Biochemist: The target is the FAD assembly factor SdhE from Betaproteobacteria: MDEDRKARINRLKWHCRRALLELDLVFERFWERHSDDLDAQGEAALESLLELEDHDLWALVSGREVTGDLQQAAMIERLREVSPIANFE

The starting binder is a nanobody: QVQLQESGGGLVQPGGSLRLSCAASGFTFSTSNLYWVRQAPEKGLEWVSTIEARRNDEYYKDSVKGRFTVSRDNAKNTLYLQMNSLKPEDAAQYYCAANVYLDGEFRTYRGQGTQVTVSS

This is the structural model for those sequences.
């Protein structure tokens, strides 16, 4: 992992700190699994999702809402893949 | 070693008040986001409140807004939840949680909980 990528990933990890604990848990599991395989398109998609307010972001991750942005939709699928199914309903 | 210890639970009547405390150690308390969550019998964990580290912004689940107040005392490494106008639906095991930066990683830690019982 080059140093520029390491810095970008660390910035994303800091932006994954949310007021909703459900999101913190999803991001904790996401980074455990995908820190090494996140490409530039995934970074951009995640960054755009992190601009959303917590309840809006959780609506997308939990499946209550959908996005018309194909790159965001792909990232949301990756986030749902790591979400704990029974922990925060 | 991160430790979170809740206290202050008990039995109260509807409309009563309780103040929960969460004593913390083993991490930099003042820079961590802190949470209250609860779990009623046969239910999942439910987020209740958050207090952010940087601006001390407070966030509440809609059903507790105006009745619960979260606060932190960085000098005592203690998180508080003042619960007023308690309802039977507030009865639960209450946990504090922290999102902690240690060893280059963010990890979420939760205490053992304290029981709040509301009965008429």
């Amino acid at each position: 992992m080059d140093e520029d990528r390491k810095a970008r990933i660390n910035r994303l990890k800091w932006h994954c700190r949310r007021a909703l604990l459900e999101l913190d848990l999803v991001f904790e599991r996401f980074w455990e699994r995908h820190s090494d395989d996140l490409d530039a398109q995934g970074e951009a998609a995640l960054e755009s999702l992190l601009e959303l307010e917590d309840h809006d972001l959780w609506a997308l991750v939990s499946g209550r809402e959908v996005t018309g942005d194909l790159q965001q939709a792909a990232m949301i699928e990756r986030l749902r893949e790591v979400s704990p199914i029974a922990n925060f309903e | 070693q991160v430790q979170l210890q809740e206290s202050g639970g008990g039995l109260v009547q509807p409309g009563g008040s309780l103040r929960l405390s969460c004593a913390a150690s083993g991490f930099t308390f003042s820079t961590s986001n802190l949470y209250w969550v609860r779990q009623a019998p046969e239910k999942g964990l439910e987020w209740v409140s958050t207090i952010e580290a940087r601006r001390n912004d407070e966030y509440y689940k809609d059903s507790v807004k105006g009745r619960f107040t979260v606060s932190r005392d960085n000098a005592k490494n203690t998180l508080y939840l003042q619960m007023n106008s308690l309802k039977p639906e507030d009865a639960a095991q209450y946990y504090c949680a922290a999102n902690v930066y240690l060893d280059g990683e963010f990890r979420t830690y939760r205490g053992q909980g304290t029981q709040v019982t509301v009965s008429s």

How does it sit on the target?

Structural biologist: It has no reliable predicted placement. All structures and binding outcomes here are computed rather than measured. Residues are numbered sequentially along each chain, without an antibody scheme.

Biochemist: Is the S32K variant, in CDR1, a better binder than this baseline?

Structural biologist: S32 has no contacts I can trust, and the variant is predicted to be a poorer binder. The long, positive lysine leaves the placement unresolved, so contacts cannot explain the loss. Serine stays.

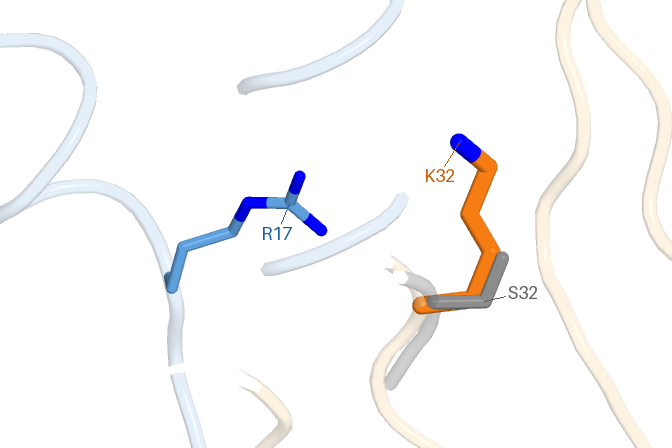
S32K near target R17, with the old side chain gray, the new one orange and target residues blue. Dashes in these pictures mark polar contacts in a single prediction; only those that persist from model to model count as bonds in the text.

Biochemist: How would you tag E105D, in CDR3: better, worse or tie?

Structural biologist: E105 likewise has no assignable partner. The prediction is better, by a wide margin. The nanobody now takes a defined position, with D105 forming a salt bridge to the target's K13. Aspartate keeps the charge but is one methylene shorter, which may position the carboxylate with less flexibility to lose. This becomes the baseline.

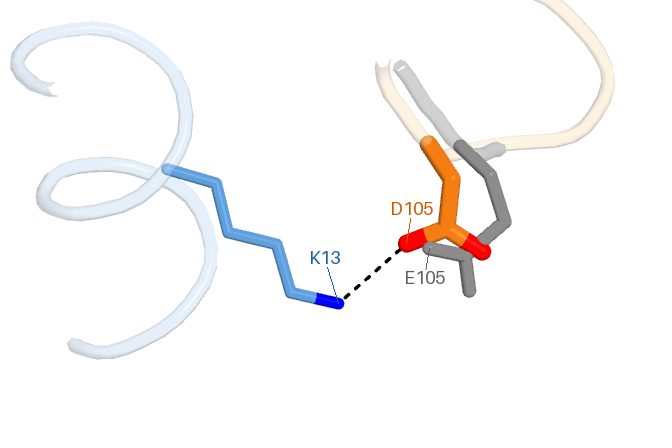
E105D with target K13.

Biochemist: Would T108Y, also in CDR3, be preferred for engaging the target?

Structural biologist: T108 rests against target L25 and hydrogen-bonds to E28 through both backbone and side chain. The baseline is predicted to bind far better. The variant has no dependable pose, perhaps because an aromatic ring is too bulky against this target helix.

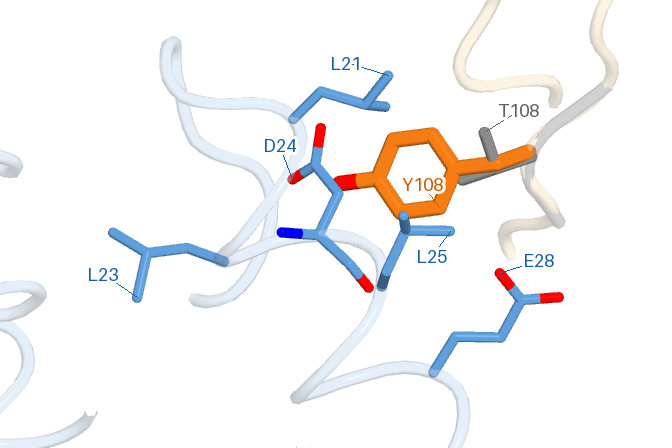
T108Y with target L21, L23, D24, L25 and E28.

Biochemist: If CDR2 carried Y59M, would binding get stronger?

Structural biologist: Y59 lies against A19 in a target loop. With methionine, predicted binding weakens sharply and the placement becomes uncertain. A flexible chain probably covers that small alanine less well than a flat ring does.

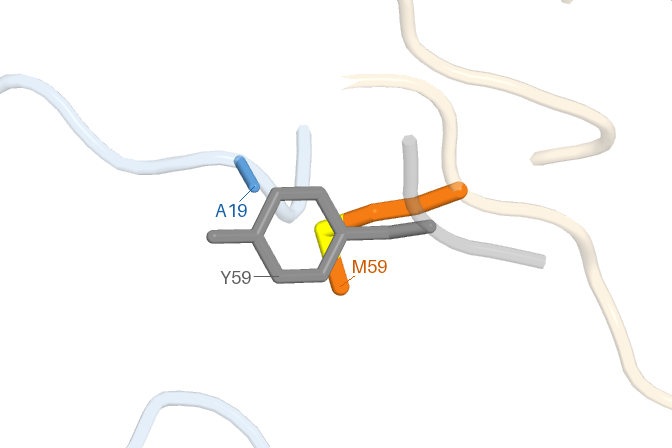
Y59M with target A19.

Biochemist: Assume R107P enters CDR3. Is binding predicted to drop?

Structural biologist: R107 only grazes the target's E28. Yes, a steep drop is predicted, with no clear pose. So slight a contact hardly explains that, though proline could distort the backbone between binder residues 106 and 108.

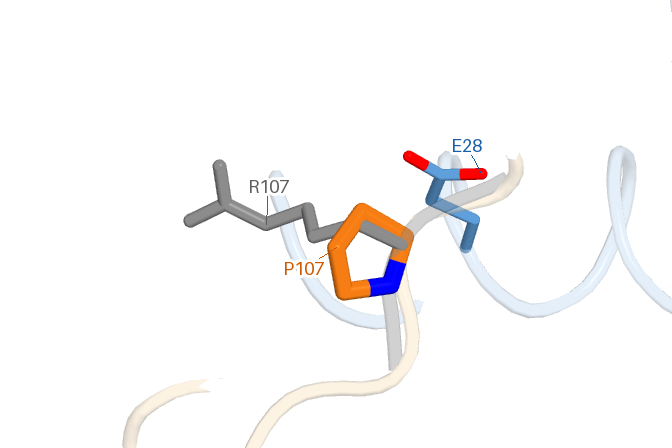
R107P with target E28.

Biochemist: How does F106I, next door, affect the favourability of binding?

Structural biologist: F106 nestles against the target's K13, W14 and R17. Computed favourability falls a long way, and no new contacts can be assigned. Isoleucine is still hydrophobic, but this patch seems to need a broad aromatic face against the tryptophan and the two long basic side chains.

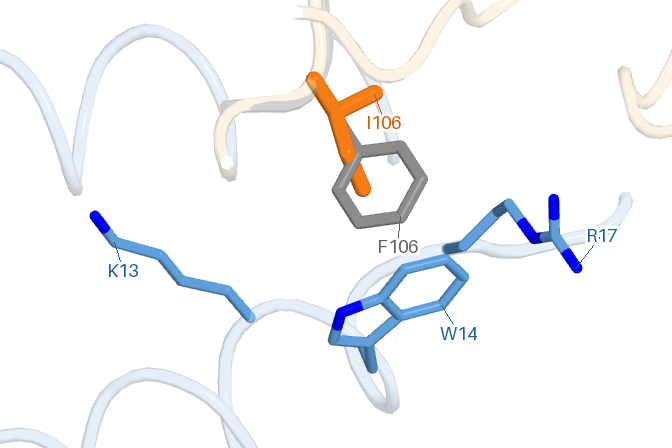
F106I with target K13, W14 and R17.

Biochemist: Does the CDR3 substitution G104K make a better binder?

Structural biologist: G104 lightly brushes target N10 and K13. The variant is predicted to be much poorer, without a settled placement. The loop may need glycine's backbone freedom, or the added positive charge may be unwelcome near K13.

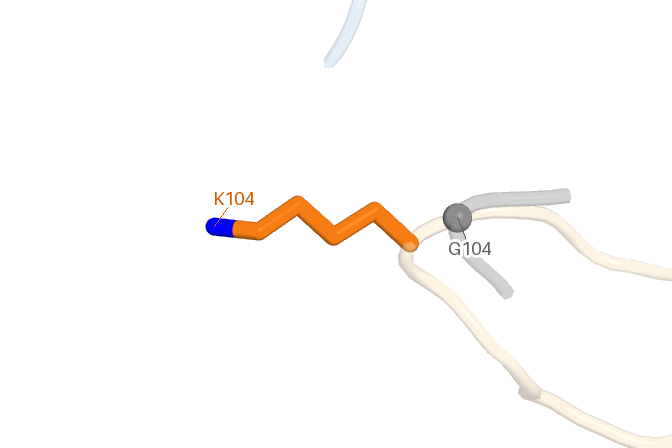
G104K, with no target residue close enough to be drawn.

Biochemist: Better, worse or tie for Y101I, in the same loop?

Structural biologist: Y101 leans on the target's W14. The prediction is far worse, and isoleucine cannot be placed with confidence. Losing the contact between two aromatic rings is a plausible cause.

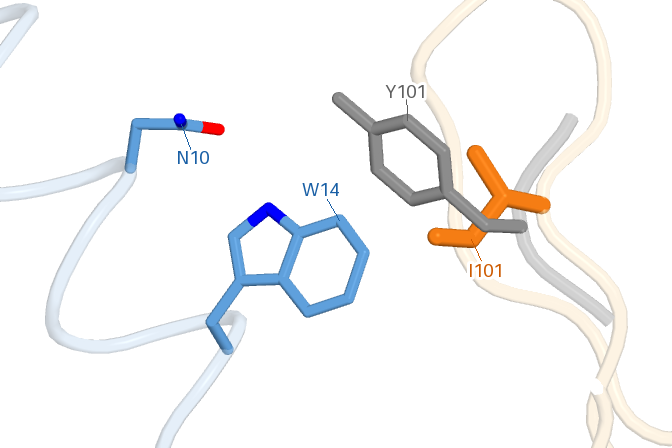
Y101I with target N10 and W14.

Biochemist: Would R107N be preferred over the baseline?

Structural biologist: Again, the arginine has only that glancing contact with target E28. The baseline is expected to bind much better, and the variant's pose is unresolved. Since asparagine suffers too, proline's rigidity cannot be the whole story. Arginine's reach and charge may matter near the acidic E28, but the contacts don't establish that.

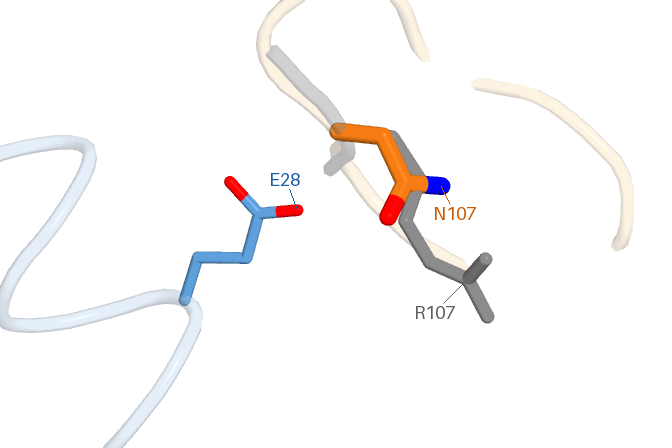
R107N with target E28.

Biochemist: Would binding strengthen with T108V?

Structural biologist: T108 still touches target L25 and makes its hydrogen bonds to E28. Yes, predicted binding gets much stronger. V108 gives up the side-chain hydrogen bond, keeps the backbone one, and fits against target L21, D24 and L25. Elsewhere, binder N99 gains a hydrogen bond to target D24, and the backbone of binder G104 gains one to target K13.

Valine has threonine's shape with a methyl replacing the hydroxyl, so it probably suits the leucines while avoiding tyrosine's bulk. The baseline now carries E105D and T108V.

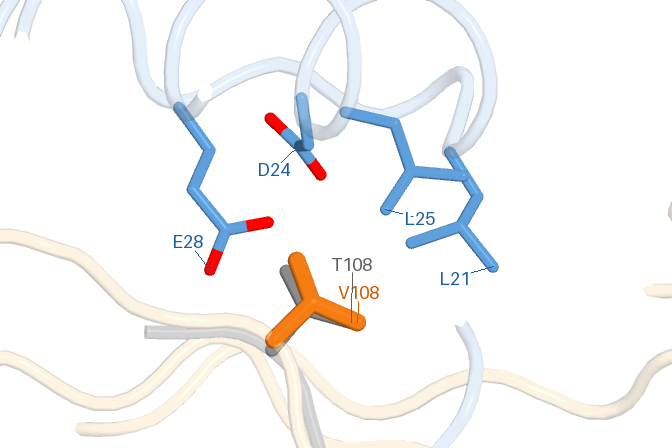
T108V with target L21, D24, L25 and E28.

Biochemist: Suppose Y101R is added. Does binding drop?

Structural biologist: In this baseline, Y101 hydrogen-bonds to target N10 as well as touching W14. Binding is predicted to drop heavily, leaving no trustworthy pose. Arginine can form hydrogen bonds and isoleucine offers hydrophobic surface, but apparently neither replaces a ring tipped with a hydroxyl.

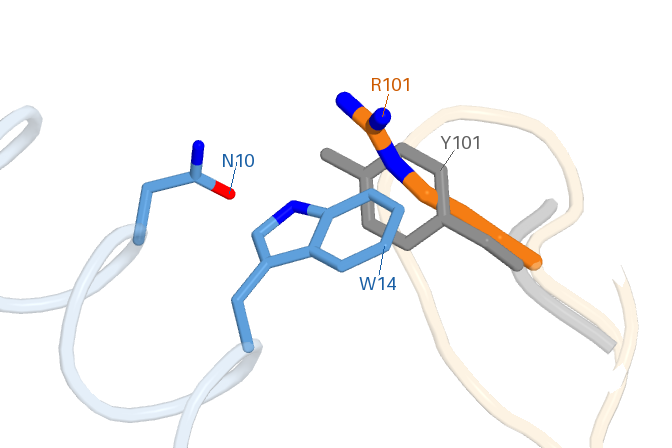
Y101R with target N10 and W14.

Biochemist: What does F106Y do to the favourability of binding?

Structural biologist: F106 remains against target K13, W14 and R17. Modelled favourability goes down greatly, and the placement is lost. The ring survives, so the added hydroxyl may crowd the site or be buried without a partner. Together with F106I, this suggests a close fit for phenylalanine.

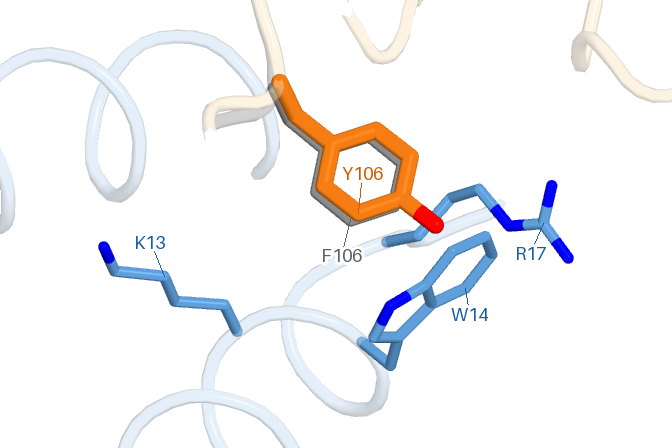
F106Y with target K13, W14 and R17.

Biochemist: Is the N99P variant, early in CDR3, a better binder?

Structural biologist: N99 sits against the target's D24 and hydrogen-bonds to it. The prediction is a far poorer binder, with no reliable contacts. Proline cannot donate that hydrogen bond and may also bend the base of the loop.

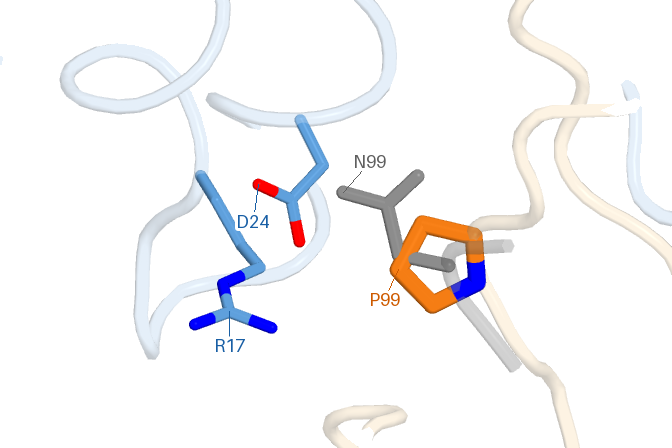
N99P with target R17 and D24.

Biochemist: And which tag does N99D get?

Structural biologist: It replaces the same amide bonded to target D24. The computed result is much worse, with an uncertain pose. Aspartate is nearly the same size, so the likely trouble is exchanging a hydrogen-bond donor for a negative charge beside another carboxylate.

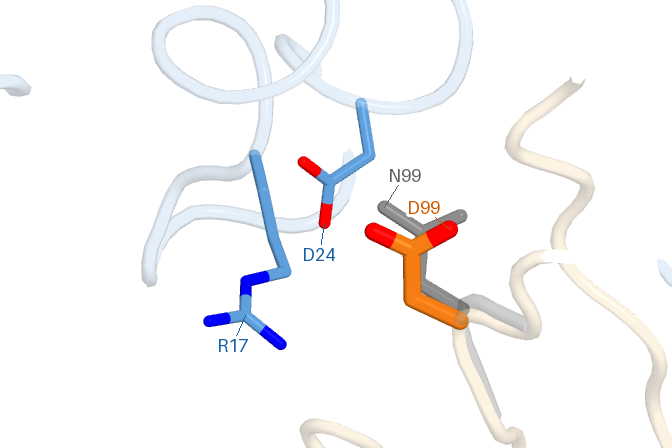
N99D with target R17 and D24.

Biochemist: Would N99K engage the target better than the baseline does?

Structural biologist: Here lysine replaces the asparagine facing target D24. The predictions strongly prefer the baseline, and give the variant no firm placement. Opposite charges might look attractive, but lysine is probably too long. These substitutions together point to a short, neutral hydrogen-bond donor at 99.

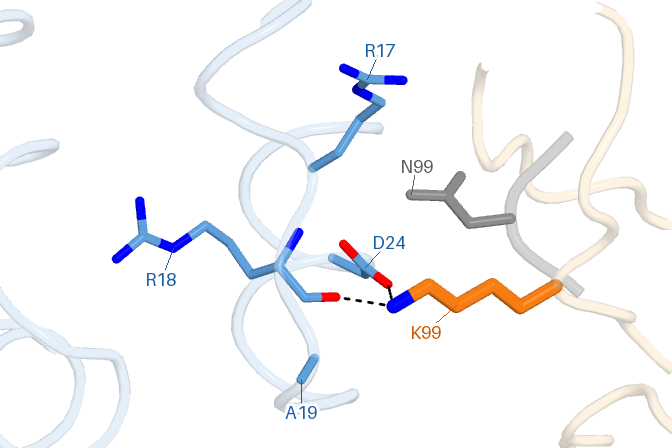
N99K with target R17, R18, A19 and D24.

Biochemist: With Y35A in CDR1, is binding expected to fall?

Structural biologist: Y35 touches target L21 and hydrogen-bonds to D24 and the backbone of R18. Yes, it is predicted to fall a long way, with no defined pose. Alanine lacks both ring and hydroxyl, presumably leaving a gap and unpaired polar groups.

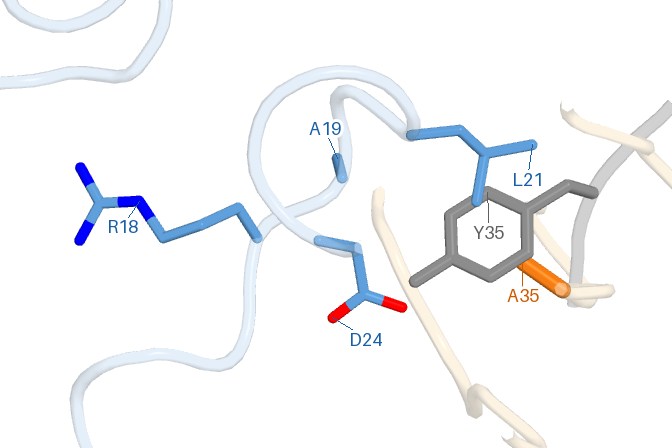
Y35A with target R18, A19, L21 and D24.

Biochemist: Which design ranks best overall?

Structural biologist: The one carrying E105D and T108V: QVQLQESGGGLVQPGGSLRLSCAASGFTFSTSNLYWVRQAPEKGLEWVSTIEARRNDEYYKDSVKGRFTVSRDNAKNTLYLQMNSLKPEDAAQYYCAANVYLDGDFRVYRGQGTQVTVSS

Its predicted binding is far better than the start's, though confidence in the modelled interface is only moderate.

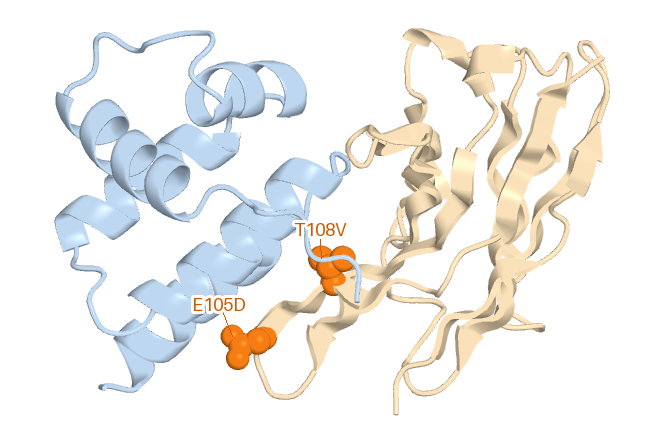
The whole final complex, with the target pale blue, the binder pale orange and the side chains from E105D and T108V as orange spheres.

Biochemist: So what does this target want from a binder?

Structural biologist: The predictions favor a closely fitted CDR3. Around target N10, K13 and W14, that means tyrosine at 101, glycine at 104, the shorter acid at 105 and phenylalanine at 106. Along the target helix bearing L21, D24 and L25, they favor a compact hydrophobic side chain at 108 and a small neutral donor at 99.

Outside CDR3, binder Y35 and Y59 hold the target loop at R18 and A19. The model also places framework W47 on target L20, and framework V37, L45 and R110 on target F88, though no variant tests those.

The predictions argue against bulk at 108, charge or proline at 99, lysine at 32 or 104, replacing R107, and exchanging the aromatic residues at 35, 59, 101 or 106, where even an extra hydroxyl on F106 is costly.